The target was the bacterial phage gp6-like head-tail connector protein.

Target sequence: MDELLKEFKARMKIYHSSEDDNLKMILAASKEEIQSLVGMFDLTEYPRGKELIFERGRYAYNDQLEYFYPNFQESILNISIDLMSAGEDNGN

Starting antibody Fv, with heavy (HC) and light (LC) chains each numbered sequentially: VH: DVQLQESGPSLVKPSQTLSLTCSVTGDSIIFGMWSWIRKFPGNRLEYMGYVVFLGNTYYNPSLKSRISITRDTSKNQYYLDLNSVTTEDTATYYCANGILGYWGQGTLVTVSA VL: DIVLTQSPATLSVTPGNSVSLSCRASQSVDDELHWYQQKSHESPRLLIKYASLSMSGIPSRFSGSGSGTDFTLSINSVETEDFGMYFCQQNEQNPLTFGGGTKLEIK

Co-folded model of the target and the binder:
Amino acid sequence: MDELLKEFKARMKIYHSSEDDNLKMILAASKEEIQSLVGMFDLTEYPRGKELIFERGRYAYNDQLEYFYPNFQESILNISIDLMSAGEDNGN
Amino acid sequence: DVQLQESGPSLVKPSQTLSLTCSVTGDSIIFGMWSWIRKFPGNRLEYMGYVVFLGNTYYNPSLKSRISITRDTSKNQYYLDLNSVTTEDTATYYCANGILGYWGQGTLVTVSA
Amino acid sequence: DIVLTQSPATLSVTPGNSVSLSCRASQSVDDELHWYQQKSHESPRLLIKYASLSMSGIPSRFSGSGSGTDFTLSINSVETEDFGMYFCQQNEQNPLTFGGGTKLEIK
Repeated sequence: MDELLKEFKARMKIYHSSEDDNLKMILAASKEEIQSLVGMFDLTEYPRGKELIFERGRYAYNDQLEYFYPNFQESILNISIDLMSAGEDNGN
Repeated sequence: DVQLQESGPSLVKPSQTLSLTCSVTGDSIIFGMWSWIRKFPGNRLEYMGYVVFLGNTYYNPSLKSRISITRDTSKNQYYLDLNSVTTEDTATYYCANGILGYWGQGTLVTVSA
Repeated sequence: DIVLTQSPATLSVTPGNSVSLSCRASQSVDDELHWYQQKSHESPRLLIKYASLSMSGIPSRFSGSGSGTDFTLSINSVETEDFGMYFCQQNEQNPLTFGGGTKLEIK
């Protein structure tokens, strides 16, 4: 989360630390929500999944969270399919 | 206010399939991550696996193909099947939701001849 | 698998004193480290998530710190209700793993 917070702040161009606790909570909720939709994944192996976490975080930060799912439902589905295919290849 | 409750047999014979049910109230299981965890004698906890909204499952490799996690959204229940059990599968089994913030009360399952 | 090593295995304390419980990971888990309390005959209760974020309703005497491989749960001014088992858990990498636990008991 701390590394994720650092990266998120850079993307949002937030250069102070006065909101770090709030941003960390937003990112935690975002990661938990994305994983509850598609399952857990390695952020380094699935950069599109990490992008979803950041996008939901951005929507939440801007008080626009109600638009996130409608705008990203195709991306969420595609990542879910990719993760399902990877699991089948691993034999689990 | 999500509540989870495990149910199933407390005694299973070796080589049989252990089957447990988690009944969920307070929210629909259609959404979320729904997990099984077990606690062995001696306080060792093992994460067994999950099923999520879009149907993806994850199973701990230590359980290989012995484990299956399924759900019935019309009953708001999800299930654990563990095949070919041995006495080493004796544990307290928990169902849980999310990043393990909501847990059931647990059910002790003993595997004995 | 990522191994979480908790120390000490048992920690005896007089109520009113402060304690620290250690959790060490075999490789970096960033801050994906969570702390649970489990009292006798109860389910685990999530206290701290992401190393330092307290769950709603958790007394302020509980706090968490650390990142990477070394993590600490601190309990300031231990109360009699705090005795029980404490587990750390990581979700940086599948399979999710738990530490072996620290038993907090009355001295």

All structures and effects on binding were computed from a model's assessment of the interface, and none was measured.

## Mutant 1

HC V52N, LC S52I and LC L53F together were predicted to be strongly deleterious. HC V52 had rested against target S36, L37, V38 and G39, while LC L53 lay against target K24, which LC S52 only grazed. The mutant could not be placed reliably, so its contacts are unknown, but polar asparagine may have been a poor substitute for the packed valine.

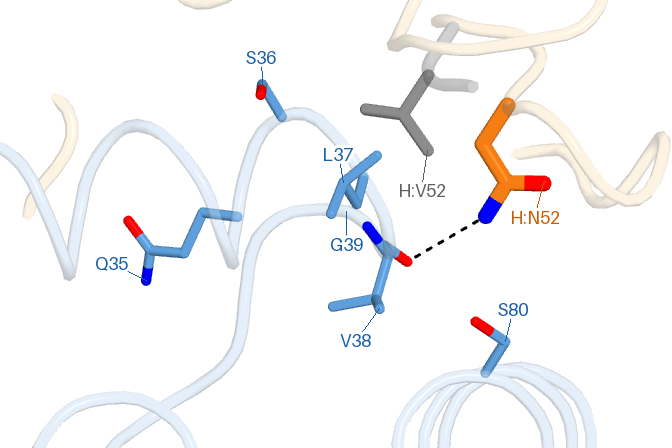
HC V52N beside target Q35 through G39 and S80, with the old side chain gray, the new one orange and target residues blue. These views use one predicted model apiece and draw its polar contacts as dashes; the description keeps to bonds found in a majority of the models.

## Mutant 2

With HC Y50P and LC N94Q, predicted affinity fell sharply. HC Y50 had covered target G39 and M40 and hydrogen-bonded to the M40 backbone, whereas LC N94 hardly reached M40. No dependable binding mode emerged. Proline seems the likelier culprit, since it lacks both the aromatic ring and the hydroxyl and can distort a strand.

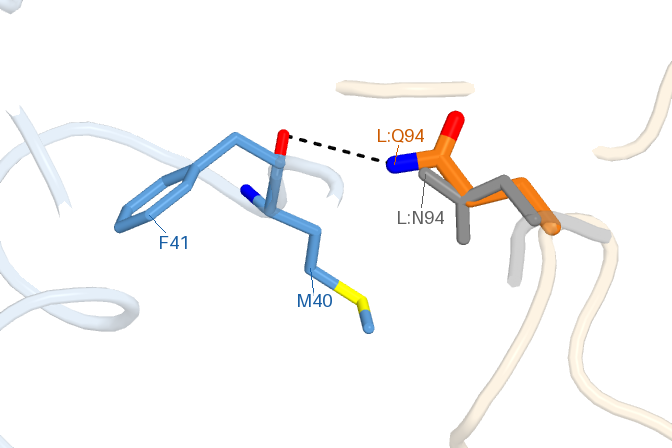
LC N94Q near target M40 and F41.

## Mutant 3

Computed binding went far down with HC N56L and LC E32K. HC N56 had hydrogen-bonded to target S80 and the V38 backbone, which a leucine side chain cannot do. LC E32 had formed a salt bridge with target K31, which lysine would probably repel. Either could have mattered, but the modelled complex was too uncertain to tell.

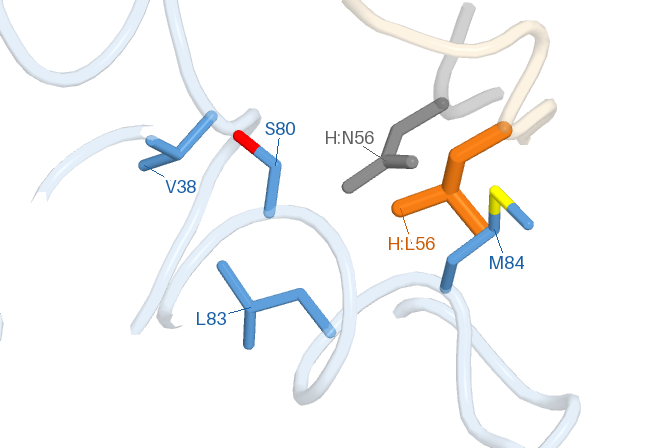
HC N56L among target V38, S80, L83 and M84.

## Mutant 4

HC M33Q and I99A, with LC S52D and L53M, made the modelled interaction weaker. LC D52 gained a salt bridge to target K24, and LC M53 reached target M25 as well as K24. However, HC Q33 kept target S36 but lost Q35, and the short HC A99 nearly lost target E32. The lost HC packing apparently outweighed the LC gains.

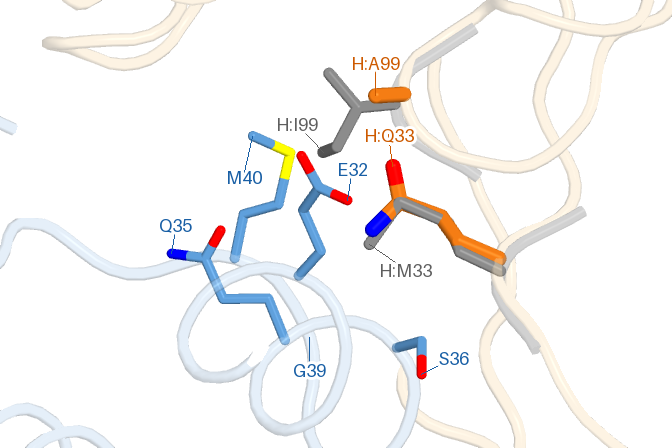
HC M33Q and I99A with target E32, Q35, S36, G39 and M40.

## Mutant 5

Predicted affinity rose with HC V52I and LC D31T, E92K and Q93R. LC positions 92 and 93 had made no lasting contact; now K92 formed a salt bridge with target D42, and R93 with target D42 and E45. LC T31 kept the hydrogen bond to the target M1 backbone while removing a negative charge beside target D2. HC I52 contacted target S36 and V38 but no longer L37 or G39. Better charge matching plausibly drove the gain, and all four edits entered the parent sequence.

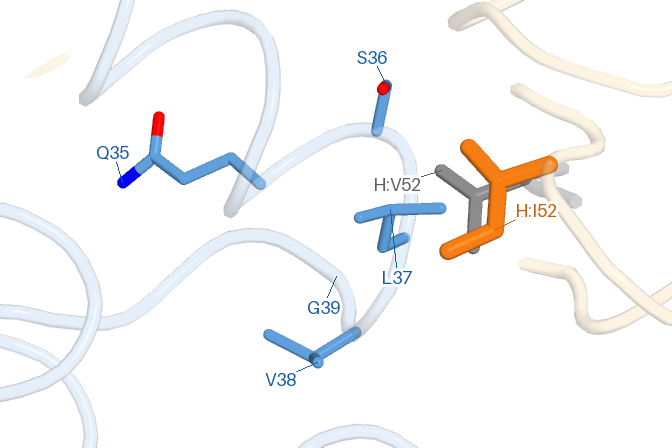
HC V52I against target Q35 through G39.

## Mutant 6

HC I30E with LC N91D was predicted to be beneficial. LC D91 stayed against target M40, as the asparagine had, and added a salt bridge to target K31. Nearby, LC K92 gained a hydrogen bond to target T44. HC position 30 had no stable contact before or after, so the new charge pair is the more evident, though unproven, explanation. Both edits were carried forward.

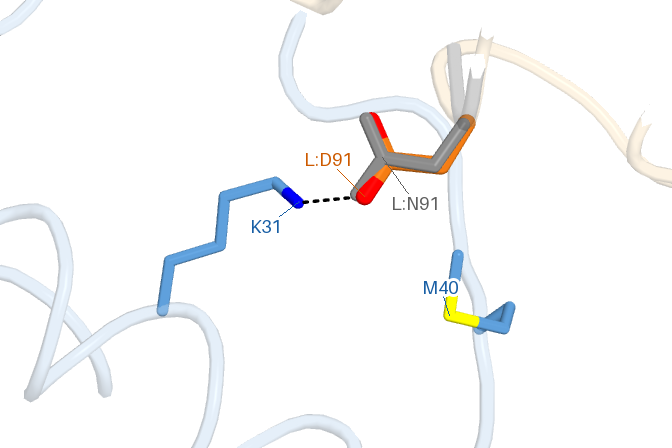
LC N91D with target K31 and M40.

## Mutant 7

The modelled interaction became much weaker with HC I99L, LC E32Q and LC L96F. HC L99 still met target E32, and LC F96 still met target M40. LC Q32 exchanged a salt bridge with target K31 for a hydrogen bond, and LC D91 lost its own bridge to that lysine. Leaving target K31 without either acidic partner may have been costly.

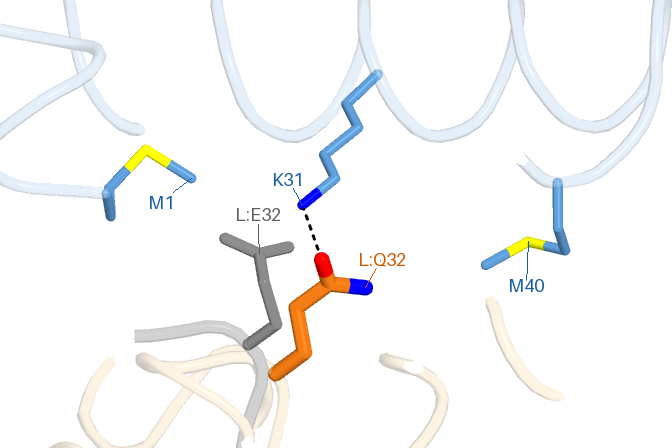
LC E32Q near target M1, K31 and M40.

## Mutant 8

HC M33F, I52V and I99A gave a much lower predicted affinity. HC F33 retained target S36 and M40 but lost Q35, HC V52 regained target L37 and G39, and HC A99 still touched target E32. Elsewhere, hydrogen bonds to the target backbone returned, while some packing against target K24, K31 and L37 disappeared. These mixed changes do not readily explain so large a drop.

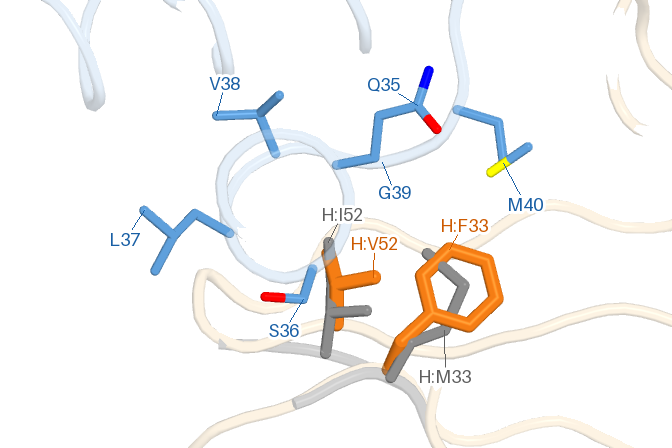
HC I52V and M33F along target Q35 through M40.

## Mutant 9

HC T57A, HC I99T and LC Y50D were predicted to be deleterious. HC position 57 remained out of contact, and HC T99 stayed on target E32. LC Y50 had lain across target M1, A28, K31 and E32, hydrogen-bonding to the last, and aspartate kept none of this. The binder shifted, and LC K49 lost its salt bridge to target E32, suggesting that the ring had helped to seat this region.

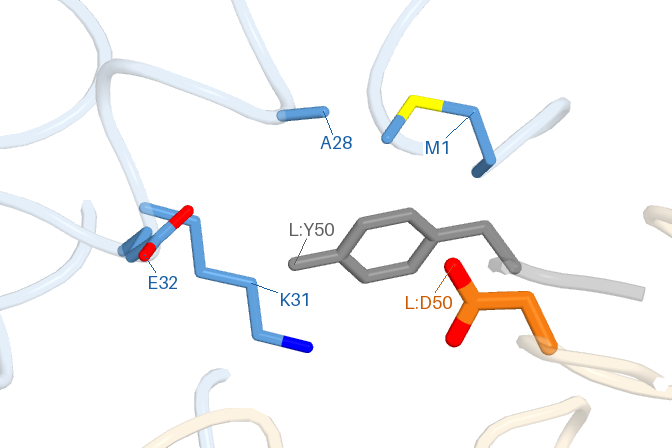
LC Y50D with target M1, A28, K31 and E32.

## Mutant 10

Computed binding went up with HC L54R, LC E32N and LC L53M. HC R54 reached target L77, whereas the leucine had no persistent contact in the parent sequence, and LC M53 added target M25 to K24. The longer, flexible side chains may have extended the packing. LC N32 gave up the salt bridge to target K31, perhaps tolerably because LC D91 still supplied one. All three edits joined the parent sequence.

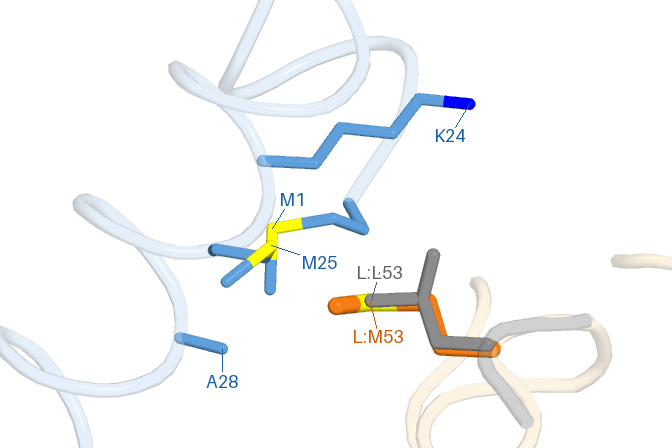
LC L53M beside target M1, K24, M25 and A28.

## Mutant 11

Predicted affinity fell steeply with HC M33Q and I99H plus LC K49R and M53Y. In the parent sequence, HC M33 contacted target S36, HC I99 and LC K49 engaged target E32 through packing and a salt bridge, and LC M53 lay on target K24 and M25. The mutant had no trustworthy placement, so the loss cannot be traced to particular contacts.

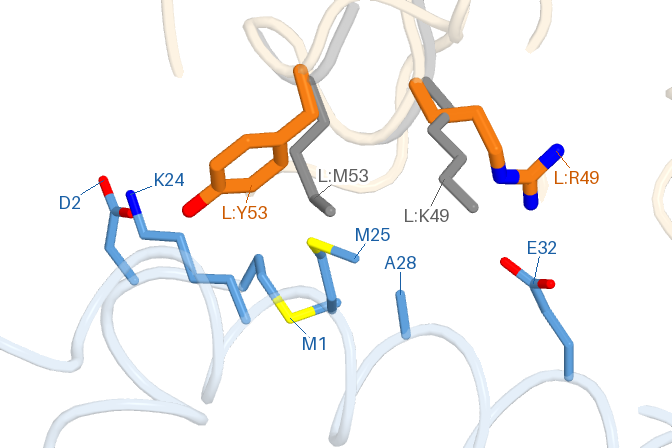
LC M53Y and K49R, overlaid on the parent's pose, near target K24, M25, A28 and E32.

## Mutant 12

With HC G32S and I99L and LC K92Y and R93F, computed binding went down. The edited HC positions kept much the same contacts. LC Y92 and F93, however, only brushed target T44 and D42, respectively, and the salt bridges to target D42 and E45 were gone. Aromatic bulk seemed unable to replace positive charge at this acidic loop.

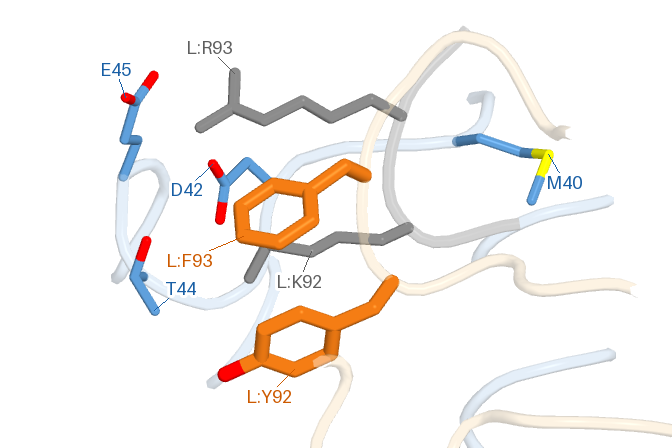
LC K92Y and R93F with target M40, D42, T44 and E45.

## Mutant 13

HC F31M, HC F53I and LC Y50L were predicted to be highly deleterious. HC M31 and I53 both stayed on target L37, but position 53 lost target Y69 and its backbone hydrogen bond with target S36. LC L50 retained only target A28, losing the tyrosine's wider packing and its hydrogen bonds to target K31 and E32. The smaller aliphatic residues probably could not cover the surface those two rings had.

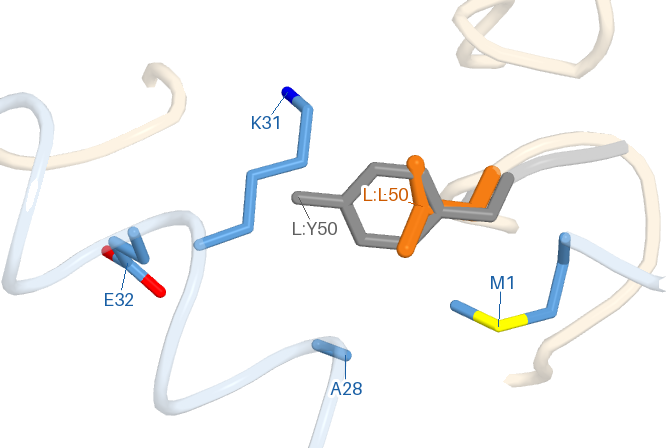
LC Y50L among target M1, A28, K31 and E32.

## Mutant 14

Predicted affinity was lower with HC G32H and I52L and LC D30N and R93K. HC H32 merely skimmed the target, HC L52 traded target S36 for G39, and neighbouring HC F53 lost its backbone bond to S36. LC N30 removed a like charge near target D42, but LC K93 held neither of arginine's salt bridges. Reach and geometry may therefore matter at LC 93, in addition to charge.

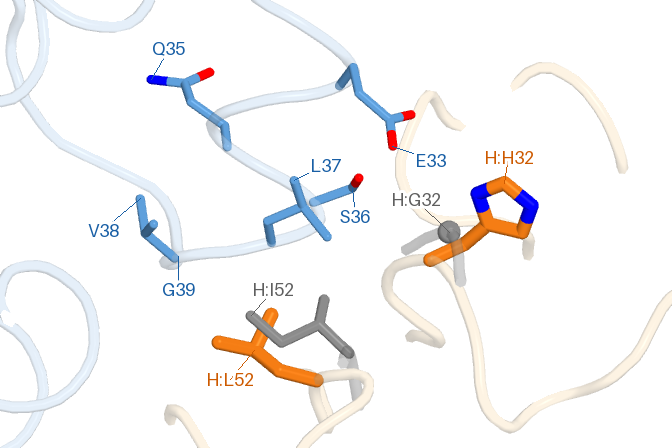
HC I52L and G32H near target E33 and Q35 through G39.

## Mutant 15

HC N56T with LC K92N weakened the modelled interaction. HC T56 still touched target M84 but lost the hydrogen bond to target S80. LC N92 lost the salt bridge to target D42 and the hydrogen bond to target T44. Both shorter side chains gave up polar contacts, and either could account for the result.

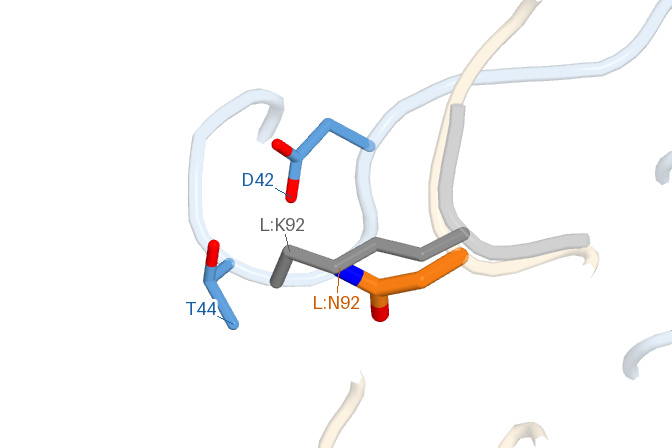
LC K92N beside target D42 and T44.

## The final design and the target's preferences

Mutant 10 was the best overall, with a predicted affinity far higher than the starting design's. It carried HC I30E, V52I and L54R, and LC D31T, E32N, L53M, N91D, E92K and Q93R.

Final sequence: VH: DVQLQESGPSLVKPSQTLSLTCSVTGDSIEFGMWSWIRKFPGNRLEYMGYVIFRGNTYYNPSLKSRISITRDTSKNQYYLDLNSVTTEDTATYYCANGILGYWGQGTLVTVSA VL: DIVLTQSPATLSVTPGNSVSLSCRASQSVDTNLHWYQQKSHESPRLLIKYASMSMSGIPSRFSGSGSGTDFTLSINSVETEDFGMYFCQQDKRNPLTFGGGTKLEIK

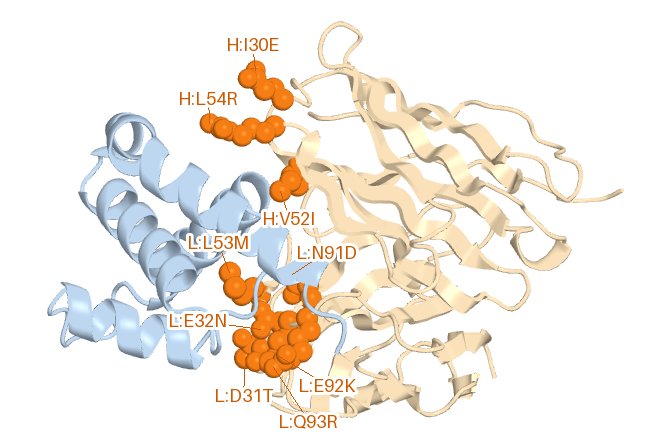
The final complex, with the target pale blue, the binder pale orange and side chains that differ from the start as orange spheres.

Because edits always came in groups, preferences at single positions are inferences. On the LC, the predictions favor matched charges: K92 and R93 facing target D42 and E45, D91 facing target K31, K49 facing target E32, and neutral T31 near target D2. They also favor tyrosine at LC 50, for both packing and hydrogen bonds, and flexible methionine at LC 53 against target K24 and M25.

On the HC, they favor hydrophobic packing along target S36 through M40, using M33, aromatic Y50 and F53, and a beta-branched residue at 52. Around this core, HC I99 covers target E32, HC R54 reaches target L77, and HC N56 hydrogen-bonds to target S80.

The predictions argue against removing the aromatic rings at HC 50, HC 53 and LC 50, neutralizing LC 92 and 93, placing an aromatic at LC 53, or leaving target K31 without an acidic partner. Every mutant that replaced HC M33, N56 or I99 also had lower predicted affinity.